Designing a Minibinder for NMDA Receptor-Regulated 1-Like Protein

The surface our binder covers on NMDA receptor-regulated 1-like protein is mostly helical, a mix of nonpolar and charged side chains with a few loop residues alongside. The binder is a helical miniprotein of 78 residues. All structures and outcomes here are computed predictions, and real binding may differ.

Target sequence: MRDLEGYRETRYQLLQLRPTQRASWIGYAIAYHLLKDYDMALKLLEEFRQTQQVPPNKIDYEYSELILYQNQVMREADLFQESLEHIETYEKQICDKLLVEEIKGEMLLKLGRLKEASEVFRNLIDRNAENWCYYEGLEKALQLHSLRCFPPMVTSGAPTYDFKLFR

Starting binder: MSREQLIRLLRYVWKGVVEENGLPQSVFEYYFNELIREFETSDESDEDIGLRVVYDFPEIVALSEEERRRLMRARGVN

Co-folded model of the target and the binder:
């Protein structure tokens, strides 16, 4: 049961808070991002990233998420070449290795580097043949007419379609 | 930005507040649940909710008054 005294104590604790470095840096970046000022958002995120002391041989989920957020802002800003270079620079420190390859594939499509994009999507399909999005990516890289020729690769064990076009 | 991504970012901000101020996890959970309830019930866009959190919670995110005015002008709100 919550009572008035418990509520007042919780509110008093909040009034004692001080702004933190993470809250200030990331909060500013979120505000600029939501207002579509991507240059300022990226500047703030890079300054904050540089304050982090993450050993290169350690997995740090929060640092990985910070890097991914930087990359997301670049992609929303249509900075495709910059996003690709950024992900390649930091990929060893990103926990979600499949997302790294998904971002590379999509950025290569946006840049018109279709042969490289097709190789990325073929490799993704080799790792997980059940993800329909990878077949859509490959279709775009090969400039095929319709997705209807390539049903979702299924867990049923009964696909009959010929994948030679994707390999 | 999706609602899910915005919520993840705001959780990241709140986690920083809890860790850097040494606060009980229950304080974090209370205020984060209130934020989630706002996304589910408010008539505002997800972006406007996010901006309100940043603007209106100086206990969480320190924005100077000049910076708040600058951000509001960029949005086209006087």
């Amino acid at each position: 049961m919550r009572d008035l005294e418990g509520y007042r104590e919780t509110r008093y604790q909040l009034l004692q808070l001080r702004p933190t470095q993470r809250a200030s840096w990331i909060g500013y970046a979120i505000a600029y991002h939501l207002l579509k000022d991507y240059d300022m958002a990226l500047k703030l995120l890079e300054e904050f990233r540089q304050t982090q002391q993450v050993p290169p041989n350690k997995i740090d989920y929060e640092y990985s998420e910070l890097i991914l957020y930087q990359n997301q802002v670049m992609r929303e800003a249509d900075l495709f070449q910059e996003s690709l270079e950024h992900i390649e620079t930091y990929e060893k420190q990103i926990c979600d290795k499949l997302l790294v390859e998904e971002i590379k594939g999509e950025m290569l499509l946006k840049l018109g580097r279709l042969k490289e994009a097709s190789e990325v999507f073929r490799n993704l399909i080799d790792r997980n043949a059940e993800n329909w999005c990878y077949y859509e990516g490959l279709e775009k890289a090969l400039q095929l007419h319709s997705l209807r020729c390539f049903p979702p690769m299924v867990t049923s064990g009964a696909p009959t379609y010929d994948f030679k076009l994707f390999r | 930005m999706s609602r899910e991504q915005l919520i993840r970012l705001l959780r990241y901000v709140w986690k920083g507040v809890v860790e850097e101020n040494g606060l009980p996890q229950s304080v974090f959970e209370y205020y984060f649940n209130e934020l989630i309830r706002e996304f589910e019930t408010s008539d505002e866009s997800d972006e406007d909710i996010g901006l309100r959190v940043v603007y209106d919670f100086p206990e969480i995110v320190a924005l100077s008054e000049e910076e708040r005015r600058r951000l509001m002008r960029a949005r086209g709100v006087n």

Each candidate makes substitutions in the running best, which at first is the starting binder. Substituted positions always belong to the binder.

Problem: What happens with Y12A in helix 1 and I60R in helix 3?

Solution: Predicted affinity decreases sharply. Binder Tyr12 rests against target Arg22, Ile26 and Glu62, while binder Ile60 only grazes target Ala23. The candidate cannot be placed reliably, so its contacts are unknown. Losing the ring or adding the charge could be responsible.

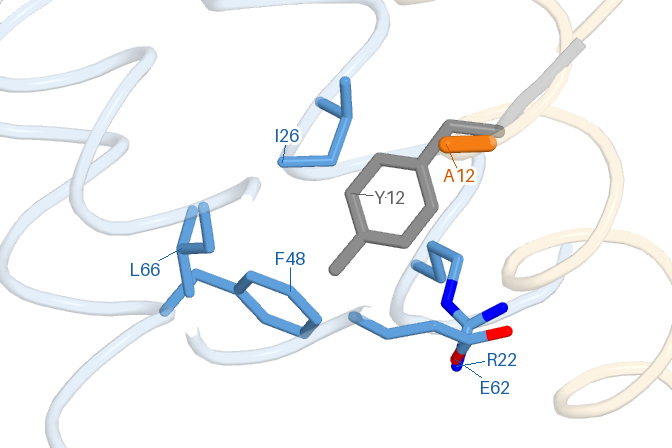
Y12A laid onto the earlier pose, with the old side chain gray, the new one orange, and target Arg22, Ile26 and Glu62 blue. The close-ups each come from a single predicted structure, whose polar contacts are dashed; the text counts only contacts that most of the models share.

Problem: How about Y31S in helix 2 with E59W in helix 3?

Solution: This candidate ranks worse. Binder Tyr31 lies against target Thr10 and Leu14, and binder Glu59 forms a salt bridge with target Arg11. The new pose is uncertain, but serine offers less packing surface and tryptophan cannot supply the negative charge.

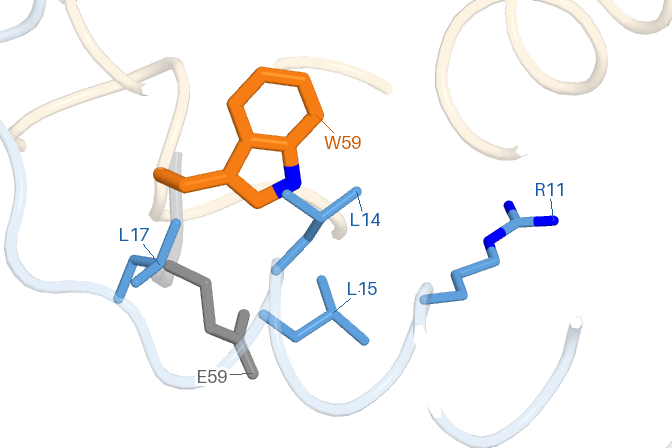
E59W with target Arg11, Leu14, Leu15 and Leu17.

Problem: What if E59M comes with the loop substitution L23F?

Solution: Predicted binding is greatly reduced. Binder Leu23 and Glu59 both touch target Leu17 in the running best, and no dependable pose emerges for their replacements. The charge that pairs with target Arg11 is again removed, though the bulkier loop residue may also matter.

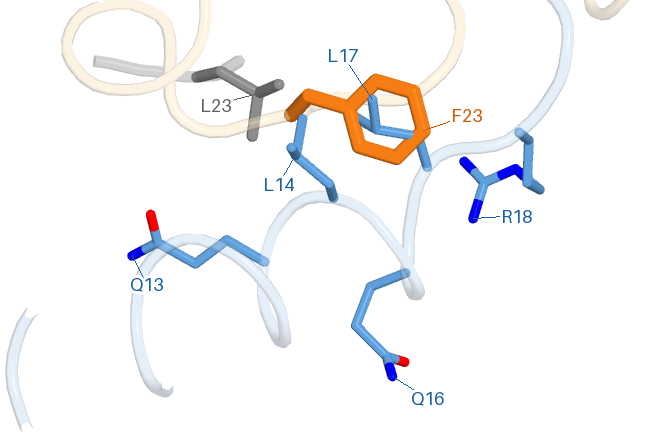
L23F laid onto the earlier pose, with target Leu14, Leu17 and Arg18.

Problem: What do you expect from G16Q in helix 1 and V54L in helix 3?

Solution: Predicted affinity increases, and both substitutions enter the running best. Binder Gln16 meets target Ala23, where glycine made little contact. Binder Leu54 lies against target Ile30 and Ala31, whereas valine touched target Gly27. Longer side chains plausibly fill space better, but the pose shifts and some packing elsewhere disappears, so neither earns the credit alone.

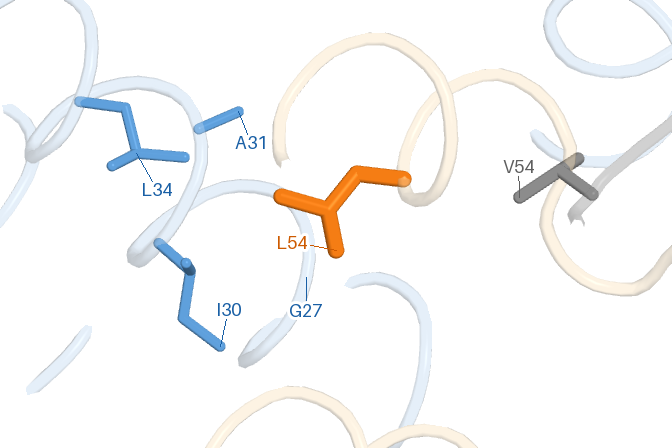
V54L, with the old binder laid onto the new pose, beside target Gly27, Ile30 and Ala31.

Problem: How do Y55L and P58F, both in helix 3, fare?

Solution: The pair is predicted to boost binding and is carried forward. The old residues hardly reach the target. Now binder Leu55 presses against target Arg11, and binder Phe58 covers target Ser24, Gly27 and Tyr28. Glycine leaves room for a ring, and removing proline may also steady the helix. As the pose adjusts, binder Glu47 gains a salt bridge to target Lys36.

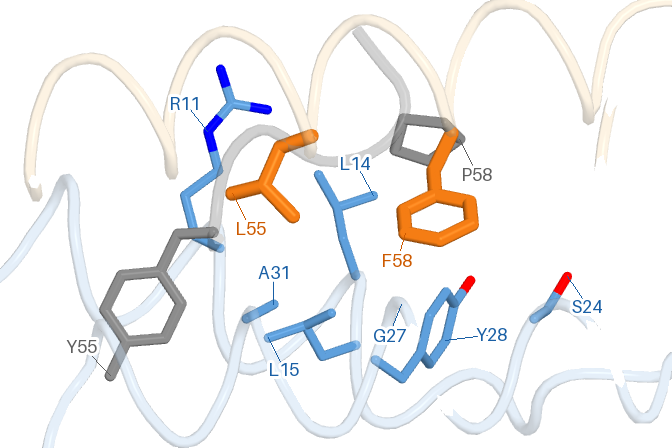
P58F and Y55L with target Arg11, Ser24, Gly27 and Tyr28.

Problem: Where does L10T in helix 1, together with L55F, rank?

Solution: It ranks far worse. Threonine gives up a faint contact with target Ile30. Binder Phe55 keeps target Arg11 and adds target Tyr7, but binder Tyr12 loses target Ile26. The ring may fit awkwardly, or threonine may destabilize its helix.

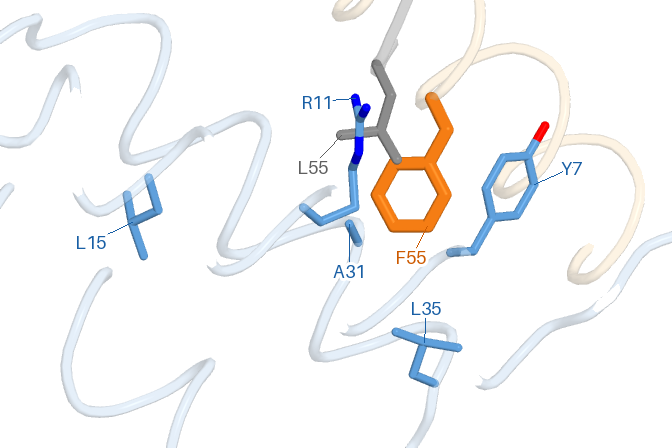
L55F with target Tyr7, Arg11 and Leu15.

Problem: What follows from Q16S and N21H in helix 1?

Solution: Predicted binding is essentially unchanged, and the running best stays. In the current pose, position 16 only brushes target Ala23, as either glutamine or serine. Binder His21 replaces asparagine's hydrogen bond to target Gln21 with packing. This edge of the interface appears tolerant.

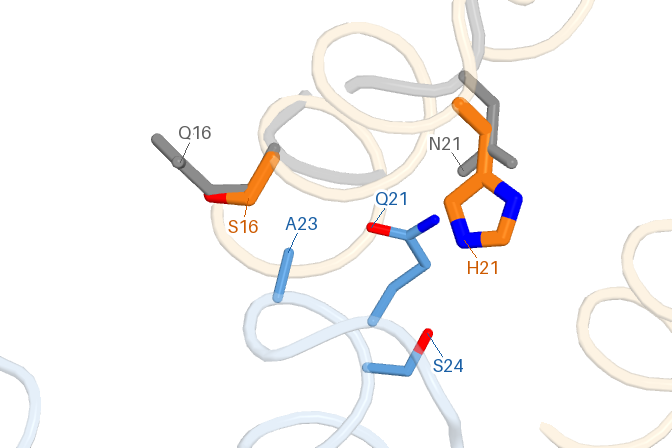
N21H and Q16S with target Gln21, Ala23 and Ser24.

Problem: And E20N in helix 1 with L51F in helix 3?

Solution: These are predicted to diminish binding greatly. Position 20 loses its packing against target Ala23. Binder Leu51 nestles among target Ala31, Leu34 and Leu35, but phenylalanine loses Leu34 and the pose moves. The rigid ring may suit this nonpolar patch poorly.

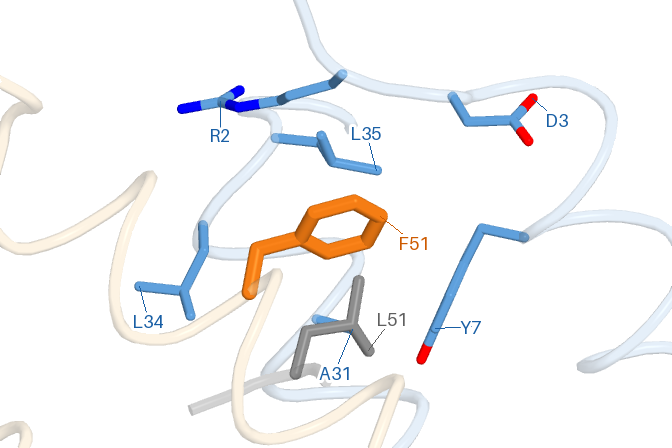
L51F with target Ala31, Leu34 and Leu35.

Problem: Suppose L51F comes instead with L9W in helix 1. What then?

Solution: Predicted affinity again decreases steeply. Binder Trp9 keeps leucine's contacts with target Ile30 and Tyr69 and adds target Ile26, Glu65 and Leu66. Yet the binder shifts, its Phe51 again misses target Leu34, and the salt bridge to target Lys36 breaks. Suspicion falls on L51F, although it is never tested alone.

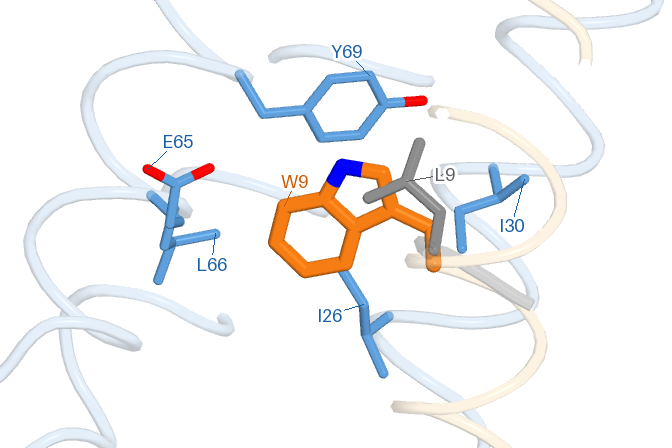
L9W with target Ile26, Ile30, Glu65, Leu66 and Tyr69.

Problem: What do Q5S in helix 1 and F58S in helix 3 do?

Solution: Together they are predicted to be harmful. Binder Gln5 hydrogen-bonds to target Gln72, and binder Phe58 covers the patch around target Gly27. Neither serine holds a lasting contact, probably because both are too short.

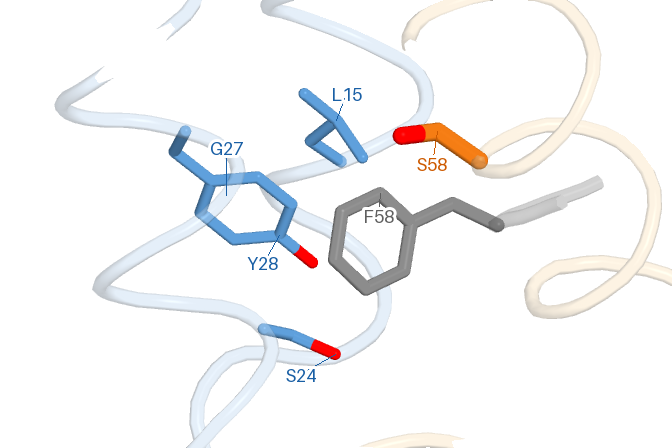
F58S with target Ser24, Gly27 and Tyr28.

Problem: How does a candidate carrying Y12R and L51A compare?

Solution: It ranks about the same and is not kept. Binder Arg12 leaves target Ile26 for target Phe163 and Phe166, hydrogen-bonding to the latter's backbone. Binder Ala51 retains target Ala31 and Leu35 but loses Leu34. Helix 1 finds new partners near the end of the target chain, which may offset the losses.

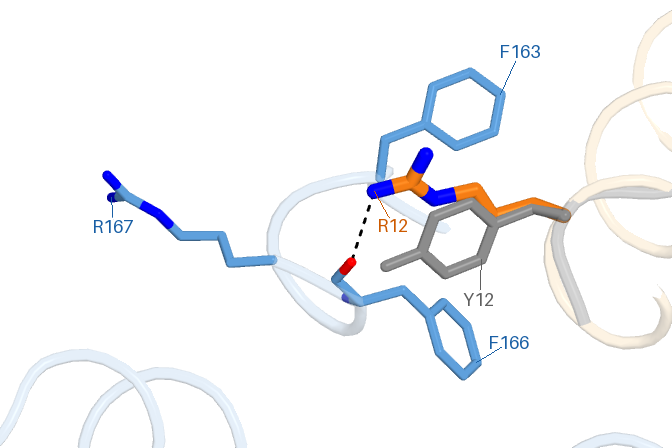
Y12R, with the old binder laid onto the new pose, beside target Phe163, Phe166 and Arg167.

Problem: What about R8F in helix 1 with L54E in helix 3?

Solution: Predicted binding is strongly reduced. Binder Phe8 reaches target Tyr61, Glu62, Glu65 and Phe166, where arginine had no stable partner. Binder Glu54 touches target Ala31, with a modelled hydrogen bond to its backbone, but loses target Ile30. Burying a carboxylate on a nonpolar surface is costly and may outweigh the new packing.

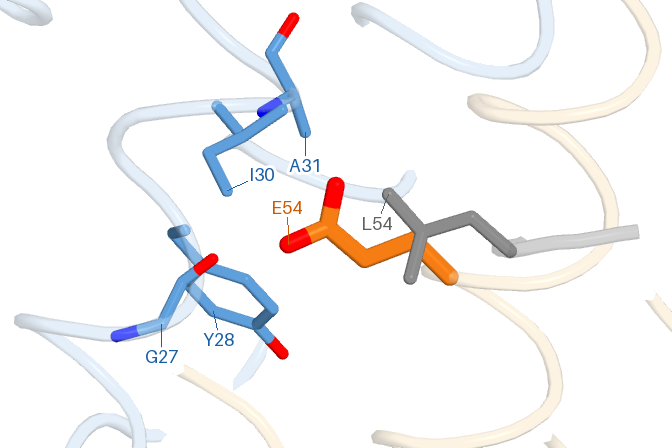
L54E with target Gly27, Ile30 and Ala31.

Problem: Does it matter if leucine becomes its isomer, through L6I in helix 1 and L55I in helix 3?

Solution: The candidate ranks far worse. Position 6 loses target Leu34, position 55 trades target Arg11 for Tyr7, and the hydrogen bond to target Gln72 disappears as the pose shifts. Isoleucine branches closer to the backbone, so shape probably matters here as well as hydrophobicity.

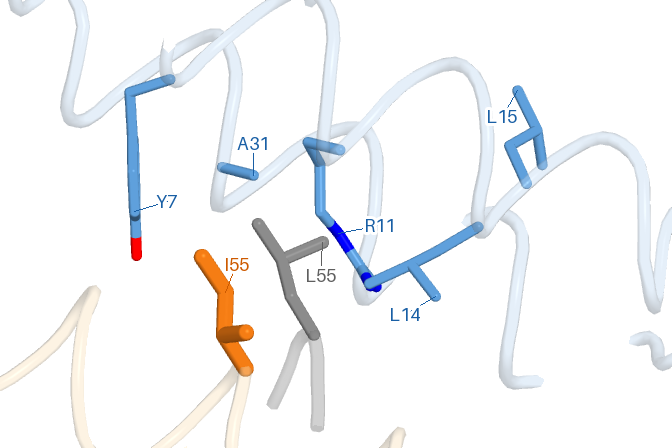
L55I with target Tyr7, Arg11 and Leu15.

Problem: What is the effect of W14F in helix 1 with F58Y?

Solution: Predicted binding is improved, and both join the running best. Binder Tyr58 keeps the ring against target Gly27 and Tyr28 and adds a hydrogen bond to the backbone of target Ser24. That is a tempting explanation. Neither residue at position 14 steadily touches the target, but W14F could act through the binder's own fold.

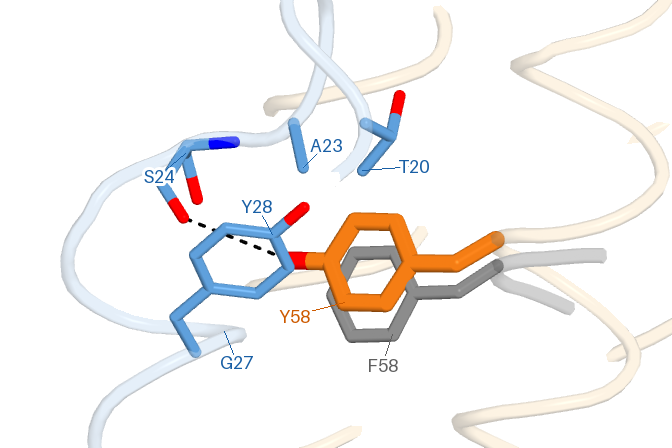
F58Y with target Ser24, Gly27 and Tyr28.

Problem: What happens when the reversal Y58F accompanies D48E, also in helix 3?

Solution: The pair is predicted to be roughly harmless, and the running best stands. Binder Phe58 keeps the ring packing without the hydrogen bond. Binder Glu48 gives up aspartate's salt bridge to target Arg8 and merely skims target Arg2. These losses do not explain the level result, which cautions against crediting the tyrosine hydroxyl too much.

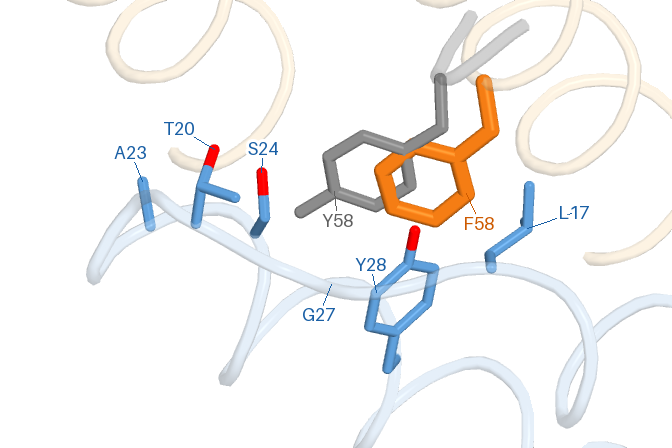
Y58F with target Ser24, Gly27 and Tyr28.

Problem: How do L9Q in helix 1 and L51I in helix 3 turn out?

Solution: Predicted affinity decreases. Binder Gln9 still touches target Ile30 and Tyr69, but brings a polar amide to largely nonpolar partners. Binder Ile51 loses target Ala31, and the shifted pose separates binder Leu54 from target Ile30 and breaks the salt bridge to target Lys36. Either substitution could be responsible.

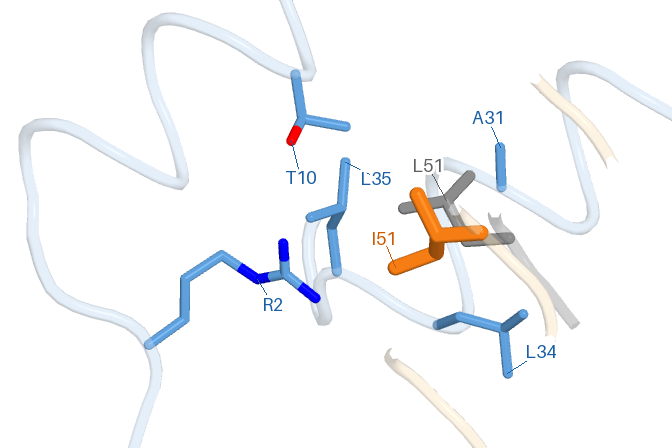
L51I with target Ala31, Leu34 and Leu35.

The best design overall carries W14F, G16Q, V54L, Y55L and P58Y. It ranks far better than the start, and its interface is predicted with confidence.

Final binder: MSREQLIRLLRYVFKQVVEENGLPQSVFEYYFNELIREFETSDESDEDIGLRVLLDFYEIVALSEEERRRLMRARGVN

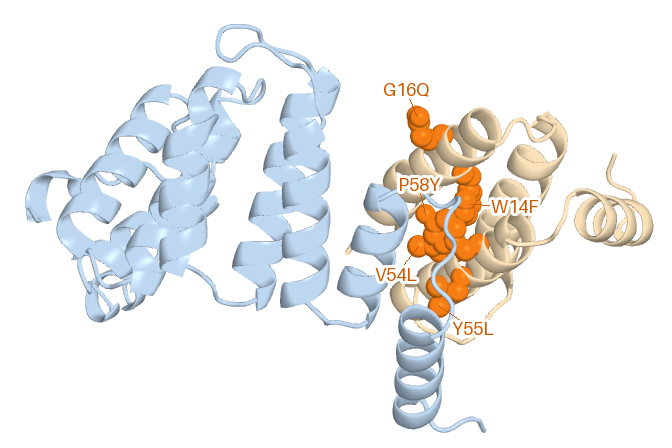
The whole final complex, with the target pale blue, the binder pale orange and side chains that differ from the start as orange spheres.

So what does this target want? The predictions favor nonpolar coverage of its helix from Ile26 to Leu35. Binder leucines at 6, 9, 51 and 54 provide much of it, supported by Met1, Tyr12 and Val13. Binder position 55 suits leucine, against target Arg11 and Leu15, and position 58 suits tyrosine or phenylalanine, over target Gly27 and Tyr28. Around this core, acidic binder residues meet positive charges: Glu47 pairs with target Lys36, Asp48 with target Arg8, and Asp56 and Glu59 with target Arg11. Binder Gln5 adds a hydrogen bond to target Gln72.

Because substitutions come in pairs, the cautions are inferences. In the binder, the predictions disfavor a negative charge at 54, serine at 58, loss of the acid at 59, isoleucine at 6, tryptophan or glutamine at 9, and phenylalanine or isoleucine at 51 and 55, although alanine at 51 is tolerated alongside Y12R. Above all, they favor side chains whose shape and polarity match the surface over those that simply touch more of it.